User: What surface of Rap1 GTPase-GDP dissociation stimulator 1 does this nanobody cover?

Target sequence, possibly one domain of the protein: MDNLSDTLKKLKITAADRTEGSLEGCLDCLLQALAQNNAETSEKIQGSGILQLFANLLTPQASCTAKVADIIAEVAKNEFMRIPCVDAGLISPLVQLLNSKDQEVLLQTGRALGNICYDSRKYQDIGDTFTTFKEL

Starting nanobody: QVQLVESGGGLVQPGRSLRLSCAASGYTIRGSNVAWYRQAPGKQRELVASIFKGDFTVYADSVKGRFTISRDNGKNTVYLQMNSLKPEDTAVYYCNVGLKRYWGQGTQVTVSS

Predicted complex (target, then binder):
């Protein structure tokens, strides 16, 4: 608990400064925490405000993009986190990553979008490249 | 014990179609990630198509508009419909579940005049 809170604080600073080395370690800690207790970790991630910072980290050239997409996919397993992920502005950068030639980025981005948009009719109009998903 | 059995490969002329099937046992494909990969001689295995929760799909650029991944949850089977086949589609095609955890034996697809 204290370790997770410290990780989220550090991640906010690291994401704002784009310090790649410290960022990767924080992201790994989040993935481990999500594997241990997804519901509790997702709730703390939402309460921390970090989801909006993830939108800025989802760039084609960033070394951590696949890990950020993996975290989002894990968070979006929780149905109550799907609207928070949309409200944080994650759909647009994720849709743009569907053009990635990096296989891991493509795989995790697809997984993240699939989880966020599952059973959600209001996300049907997001981007022209999101054509195979049934929402209504 | 997880088993994945691919079928439907073969030798076809350019421009023709093939439908690959992957029957899974010991693993439930509903709600999970299932993917097709391929490996041409001398190349690394590459992602071709993947289907995710809610039947959302992604495709490699080289196959977009020509290939369609789908699944039948009742038969626990995943399909790859391959249209407008080209010689560069020649490869062994592998079914994968569990995000690279479990693999089938592969089925050969050869596209040649």
């Amino acid at each position: 608990m204290d370790n997770l809170s410290d990780t989220l604080k550090k991640l906010k600073i690291t994401a704002a400064d784009r310090t790649e080395g410290s960022l990767e370690g924080c992201l790994d800690c989040l993935l481990q925490a999500l594997a241990q207790n997804n519901a509790e970790t997702s709730e703390k991630i939402q309460g921390s405000g970090i989801l909006q910072l993830f939108a800025n980290l989802l760039t084609p050239q960033a070394s951590c993009t696949a890990k950020v997409a993996d975290i989002i996919a894990e968070v979006a397993k929780n149905e109550f986190m799907r609207i928070p992920c949309v409200d944080a502005g994650l759909i647009s950068p994720l849709v743009q990553l569907l053009n990635s030639k990096d296989q891991e980025v493509l795989l995790q981005t697809g997984r993240a979008l699939g989880n966020i948009c599952y059973d959600s009719r209001k996300y049907q109009d997001i981007g022209d490249t999101f054509t195979t998903f049934k929402e209504l | 014990q997880v088993q994945l059995v691919e079928s439907g490969g073969g030798l076809v002329q350019p421009g023709r179609s093939l439908r690959l099937s992957c029957a899974a046992s010991g693993y439930t494909i509903r709600g999970s990630n299932v993917a097709w990969y391929r490996q041409a001689p001398g190349k690394q295995r590459e992602l071709v198509a993947s289907i995710f929760k809610g039947d959302f799909t992604v495709y490699a650029d080289s196959v977009k508009g020509r290939f369609t991944i789908s699944r039948d949850n009742g038969k626990n089977t995943v399909y790859l419909q391959m249209n407008s086949l080209k010689p560069e589609d020649t490869a062994v095609y592998y079914c994968n579940v569990g995000l690279k955890r479990y693999w089938g034996q592969g089925t050969q697809v050869t596209v040649s005049s």

Advisor: It covers a mostly helical patch, where the target's L98, L106, L107, G110 and L113 form a nonpolar floor, bordered by R82, K101, Q103, E104, R111 and Y118. The binder meets it with CDR2, CDR3 and some framework. Numbering runs sequentially along each chain, rather than by an antibody scheme. All structures here are computed, and each effect on binding reflects how a prediction rates the interface, not a measurement.

User: What happens with F to S at position 56, in the binder's CDR2?

Advisor: Predicted affinity is much lower. F56 rests on the target's L98, G110, L113 and F133, and with serine the binder has no reliable placement. A small polar side chain probably leaves too much of that greasy patch uncovered.

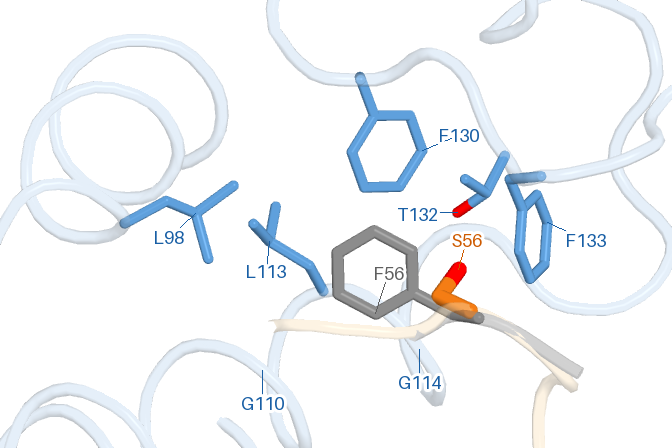
F to S at position 56, overlaid on the earlier pose near the target's L98, G110, L113 and F133, with the old side chain gray, the new one orange and target residues blue. Dashes in these pictures mark polar contacts in a single prediction; the text follows the consensus of the predictions, so the two can differ.

User: And D to N at position 55, next door?

Advisor: It is predicted to bind far worse than the starting design. D55 has no consistent contact with the target, yet asparagine leaves the pose uncertain. The contacts don't explain this, though the negative charge may matter to the loop.

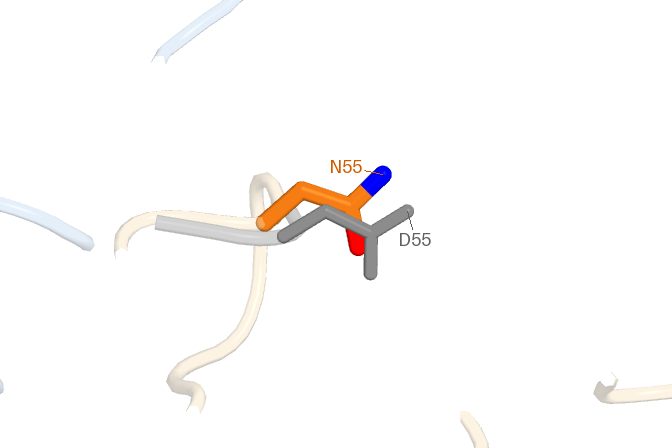
D to N at position 55, overlaid on the earlier pose, with no target residue near enough to draw.

User: What about L to W at position 99, in CDR3?

Advisor: That mutation is predicted to be harmful. The binder's L99 lies against the target's L107 and R111, while the tryptophan variant finds no dependable pose. Its rigid double ring may be too large for a space that suits leucine.

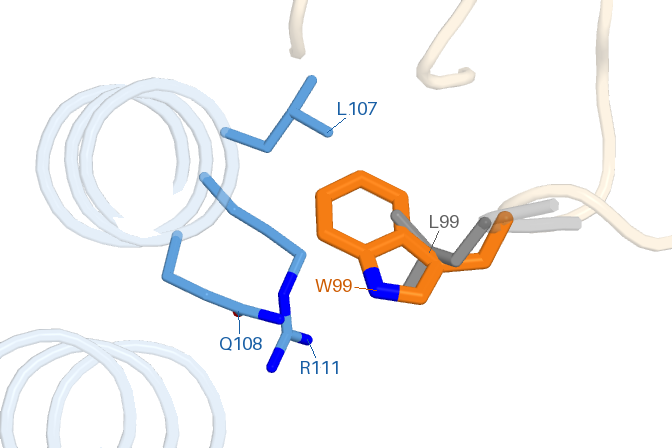
L to W at position 99, beside the target's L107, Q108 and R111.

User: How does N to F at position 33, in CDR1, fare?

Advisor: It scores far below the starting design. N33 only grazes the target's L107, and with phenylalanine the complex can't be placed with confidence. A bulky nonpolar ring seems a poor substitute for a small polar group here.

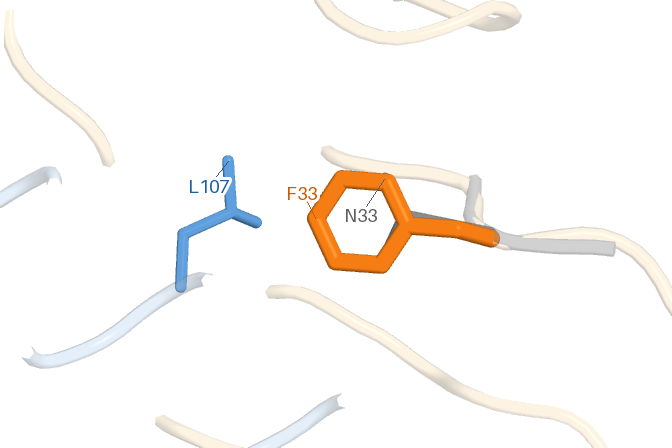
N to F at position 33, overlaid on the earlier pose near the target's L107.

User: Back in CDR2, what does F to Y at position 52 do?

Advisor: Predicted affinity is far lower. F52 sits over the target's L107, G110 and R111, and tyrosine yields no trustworthy pose. Glycine lets a ring come very close to a helix, so the added hydroxyl may lack room or a hydrogen-bonding partner.

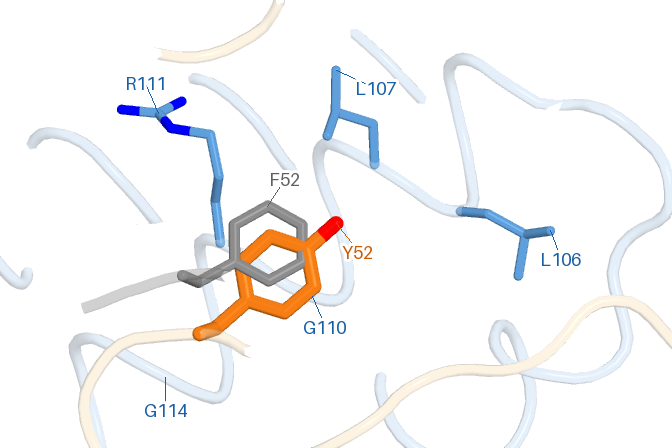
F to Y at position 52, with the target's L107, G110 and R111.

User: And K to R at position 53, in the same loop?

Advisor: This one is predicted to bind better, and it becomes the best design so far. Both side chains lean on the target's Y118 and carry a positive charge close to its R82. Arginine's flat end may suit the tyrosine ring, but the unchanged contacts don't establish that.

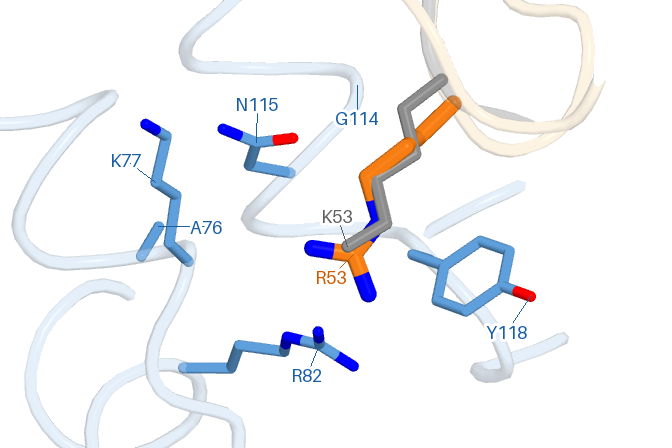
K to R at position 53, among the target's R82, N115 and Y118.

User: With R53 kept, what comes of F to W at position 56?

Advisor: It scores below the best design so far. In this background F56 contacts the target's G110, L113, G114 and G127. Tryptophan keeps the first three and trades G127 for L98. With such similar coverage the cause is unclear, though the larger ring may fit less neatly.

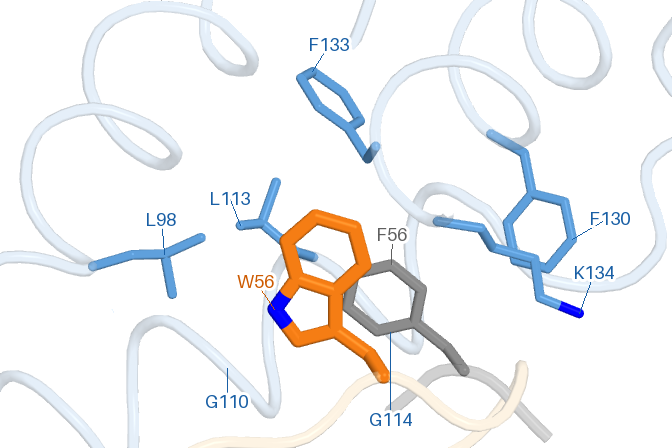
F to W at position 56, near the target's L98, G110, L113 and G114.

User: What does the step from N to D at position 33 bring?

Advisor: Predicted affinity is much higher, so D33 joins R53 in the best design so far. Asparagine and aspartate both lie against the target's R111 here. The likely gain is a negative charge beside that arginine with almost no change in size, and later models that carry D33 do show a salt bridge.

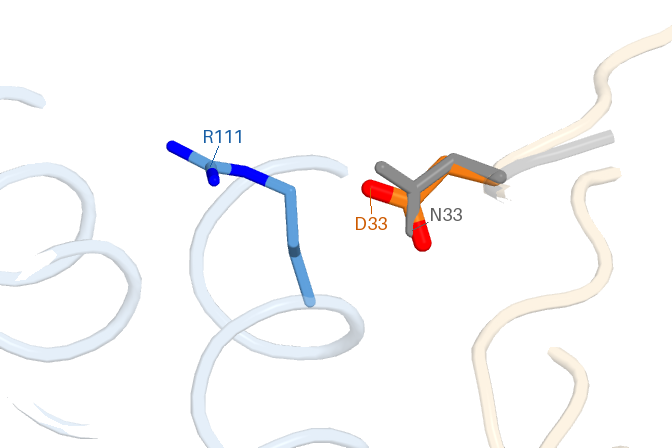
N to D at position 33, next to the target's R111.

User: How about R to S at position 53?

Advisor: It is predicted to bind worse, so arginine stays. Serine removes the positive charge near the target's R82, still touches Y118 and forms a hydrogen bond to N115, while the binder's F56 picks up the target's F133. Those changes don't account for the drop. Perhaps so short a side chain covers Y118 less well.

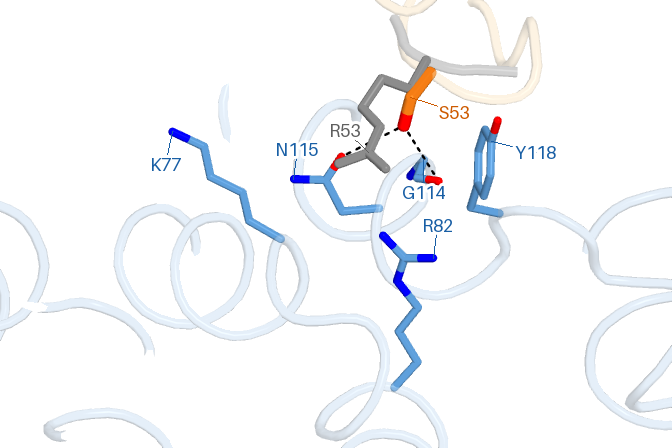
R to S at position 53, with the target's R82, N115 and Y118.

User: What follows from S to Y at position 50, at the start of CDR2?

Advisor: The mutation is predicted to be very harmful. Serine just brushes the target's L107, whereas tyrosine presses against it, and the binder's R53 gains a hydrogen bond to N115. However, the binder's D33 loses R111, its L47 loses the packing against Q103, and its K100 loses a salt bridge to E104. The ring seems to wedge that side of the interface apart.

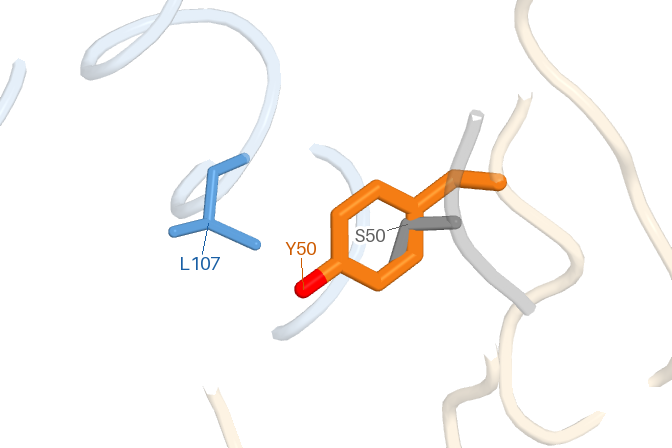
S to Y at position 50, beside the target's L107.

User: And F to Y at position 56?

Advisor: It scores far below the best design so far. Phenylalanine covers the target's L98, G110, L113 and F130, but tyrosine gives these up for G114 and C117. The hydroxyl is probably costly to bury in the nonpolar patch, which would push the ring elsewhere.

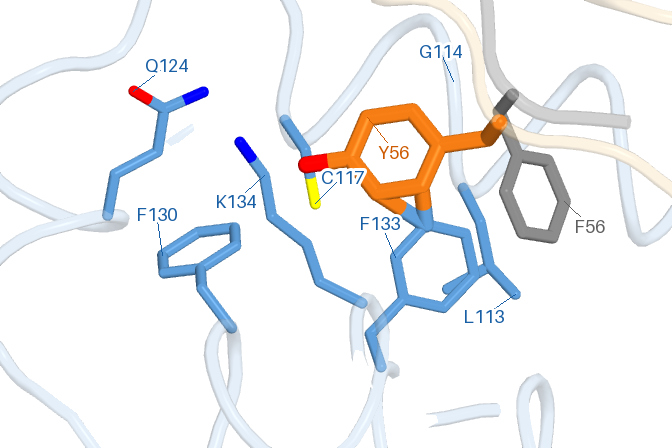
F to Y at position 56, near the target's L113, G114, C117 and F130.

User: What does S to G at position 50 do?

Advisor: Predicted affinity is higher, and G50 is carried forward with D33 and R53. Serine's faint contact with the target's L107 disappears, and glycine makes no lasting contact of its own. Taken with the tyrosine result, this suggests that leaving space here helps the neighboring residues settle on the target.

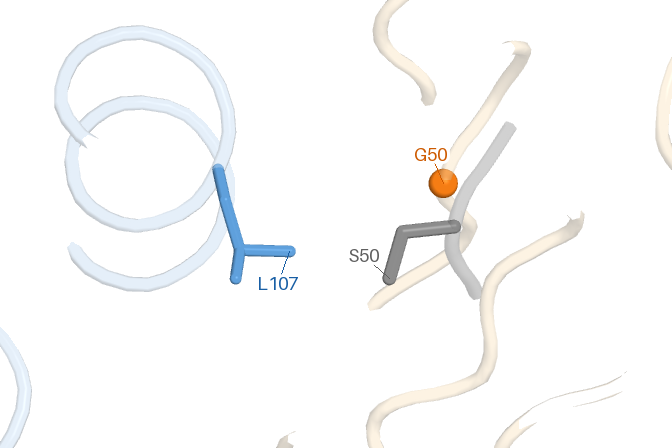
S to G at position 50, with the target's L107.

User: How does G to L at position 54, in the CDR2 turn, come out?

Advisor: It is predicted to bind much worse than the best design so far. G54 skims the target's Y118 and F130. Leucine lodges against C117 and Y118, but the binder's F56 loses the target's G114. Glycine can adopt backbone angles that other residues resist, so a side chain may distort the turn.

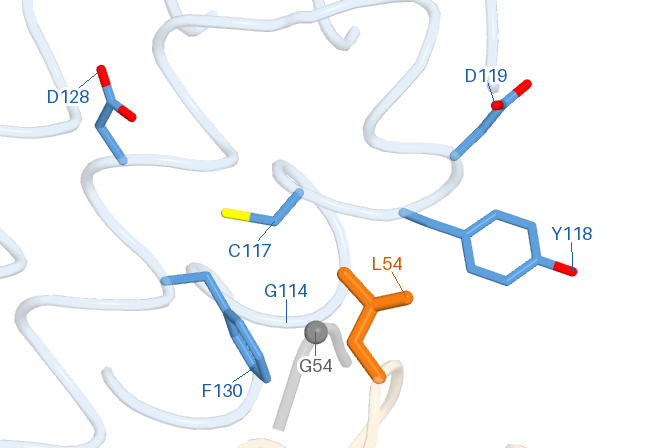
G to L at position 54, among the target's C117, Y118 and F130.

User: What about G to N at that position?

Advisor: Predicted affinity is lower. In place of glycine's light touch, asparagine rests on the target's Y118 and hydrogen-bonds to the backbone of C117. Asparagine tolerates glycine-like angles better than most residues, which may be why it costs less than leucine.

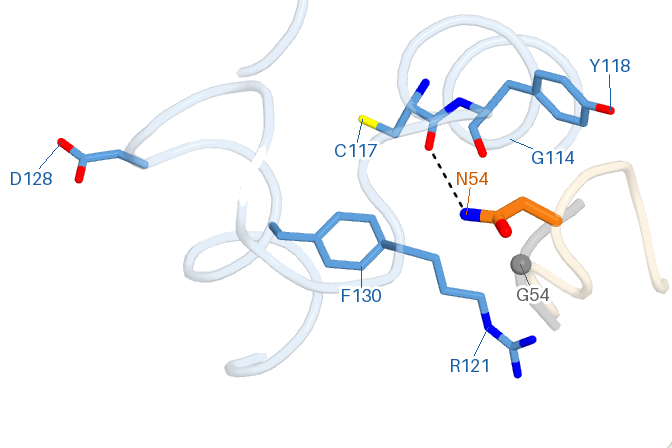
G to N at position 54, near the target's C117 and Y118.

User: And G to P there?

Advisor: Proline is predicted to be strongly harmful. It sits on the target's Y118, which glycine only grazes, and the binder's F56 again loses the target's G114. Its ring restricts the backbone, consistent with a turn that needs glycine's freedom.

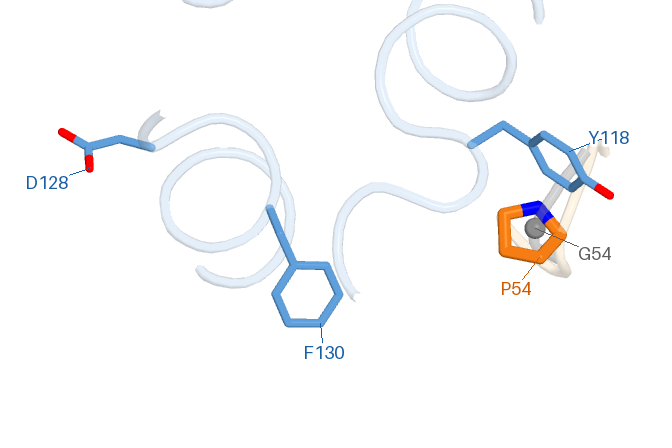
G to P at position 54, with the target's Y118, D128 and F130.

User: What is the effect of R to Q at position 53?

Advisor: It scores about level with the best design so far, which keeps its arginine. Glutamine holds on to the target's Y118, adds N115 and puts no charge near R82. A positive charge therefore seems unnecessary. Arginine and glutamine both have a flat polar end on a fairly long stem, a combination that lysine and serine lack.

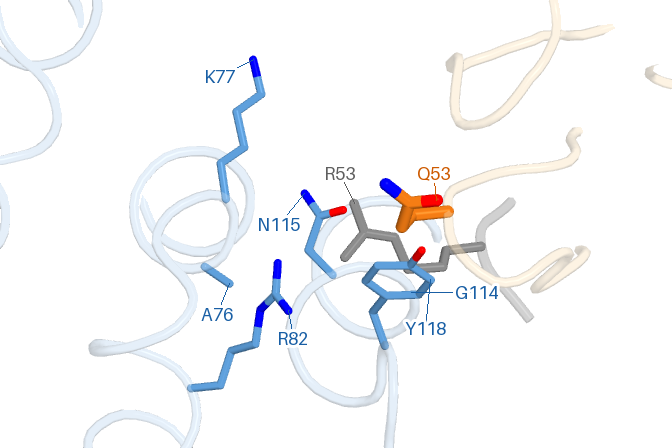
R to Q at position 53, beside the target's R82, N115 and Y118.

User: How does D to Y at position 55 fare?

Advisor: Predicted affinity is far lower. Where aspartate has no stable contact, tyrosine lies on the target's G114 and Y118 and hydrogen-bonds to their backbone, but the whole binder shifts. Its E46 now reaches the target's Q103, and its K64 hydrogen-bonds to N99. Meanwhile, the binder's D33 loses both packing and salt bridge with R111, and its L47 stops packing against Q103. Since asparagine also does badly, aspartate itself may help maintain the loop's arrangement.

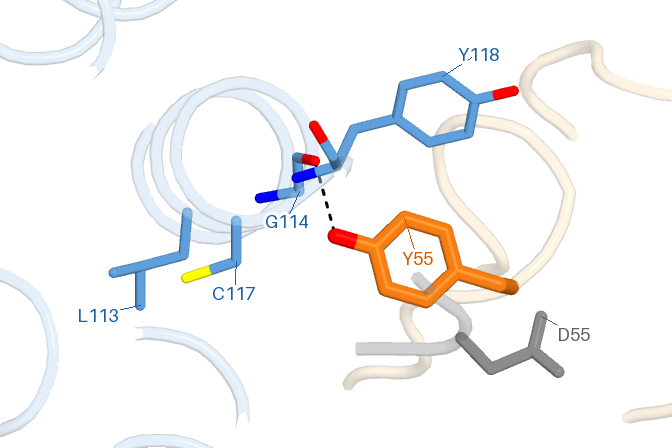
D to Y at position 55, with the target's G114, C117 and Y118.

User: And K to R at position 100, in CDR3?

Advisor: The mutation is predicted to be harmless, with no clear gain, so lysine stays. Either residue forms the salt bridge to the target's E104, which suggests that charge matters more than shape here. The binder's F56 also gains the target's F133, to no evident benefit.

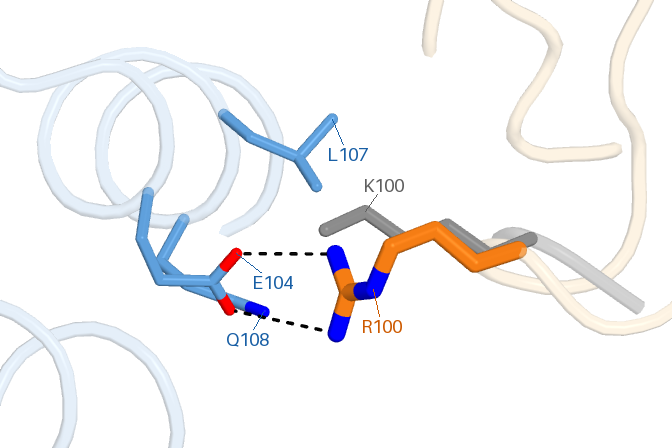
K to R at position 100, near the target's E104, L107 and Q108.

User: Which design comes out best overall?

Advisor: The one with K to R at position 53, N to D at position 33 and S to G at position 50. It is predicted to bind far better than the start, and its interface is modelled with confidence.

Its sequence is: QVQLVESGGGLVQPGRSLRLSCAASGYTIRGSDVAWYRQAPGKQRELVAGIFRGDFTVYADSVKGRFTISRDNGKNTVYLQMNSLKPEDTAVYYCNVGLKRYWGQGTQVTVSS

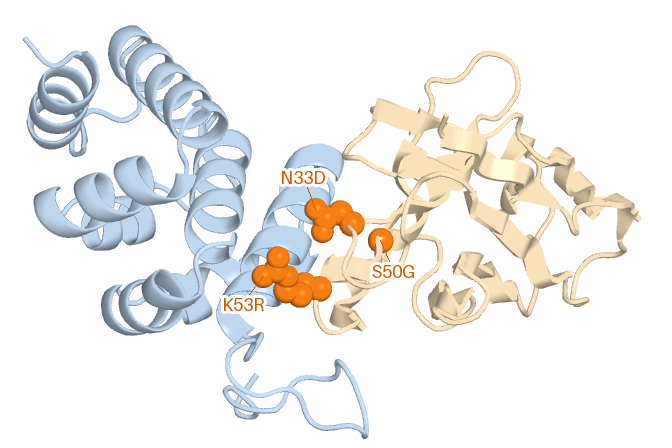
The whole final complex, with the target pale blue, the binder pale orange and the side chains that differ from the start as orange spheres.

User: So what does this target want from a binder?

Advisor: The predictions favor phenylalanine at binder positions 52 and 56, the first over the target's L107, G110 and R111, the second over L98, G110, L113 and G114. Leucine at 99 is preferred to tryptophan beside R111. The binder's L47 and V58 extend the nonpolar contact to L106, and L47 also makes a backbone hydrogen bond with Q103, though neither is varied here.

Around that core, the predictions favor complementary charges: aspartate at binder position 33 for the target's R111, and lysine or arginine at 100 for E104. The binder's D61, also untested, pairs with K101. At position 53, arginine or glutamine suits the target's Y118.

They also favor glycine at binder positions 50 and 54 and aspartate at 55, although these touch the target little or not at all. The changes to avoid are a hydroxyl on either phenylalanine, a smaller or larger residue at 56, and bulk at 33, 50, 54, 55 or 99. On this surface, a new contact often comes with lower predicted affinity, especially when it displaces the ones already in place.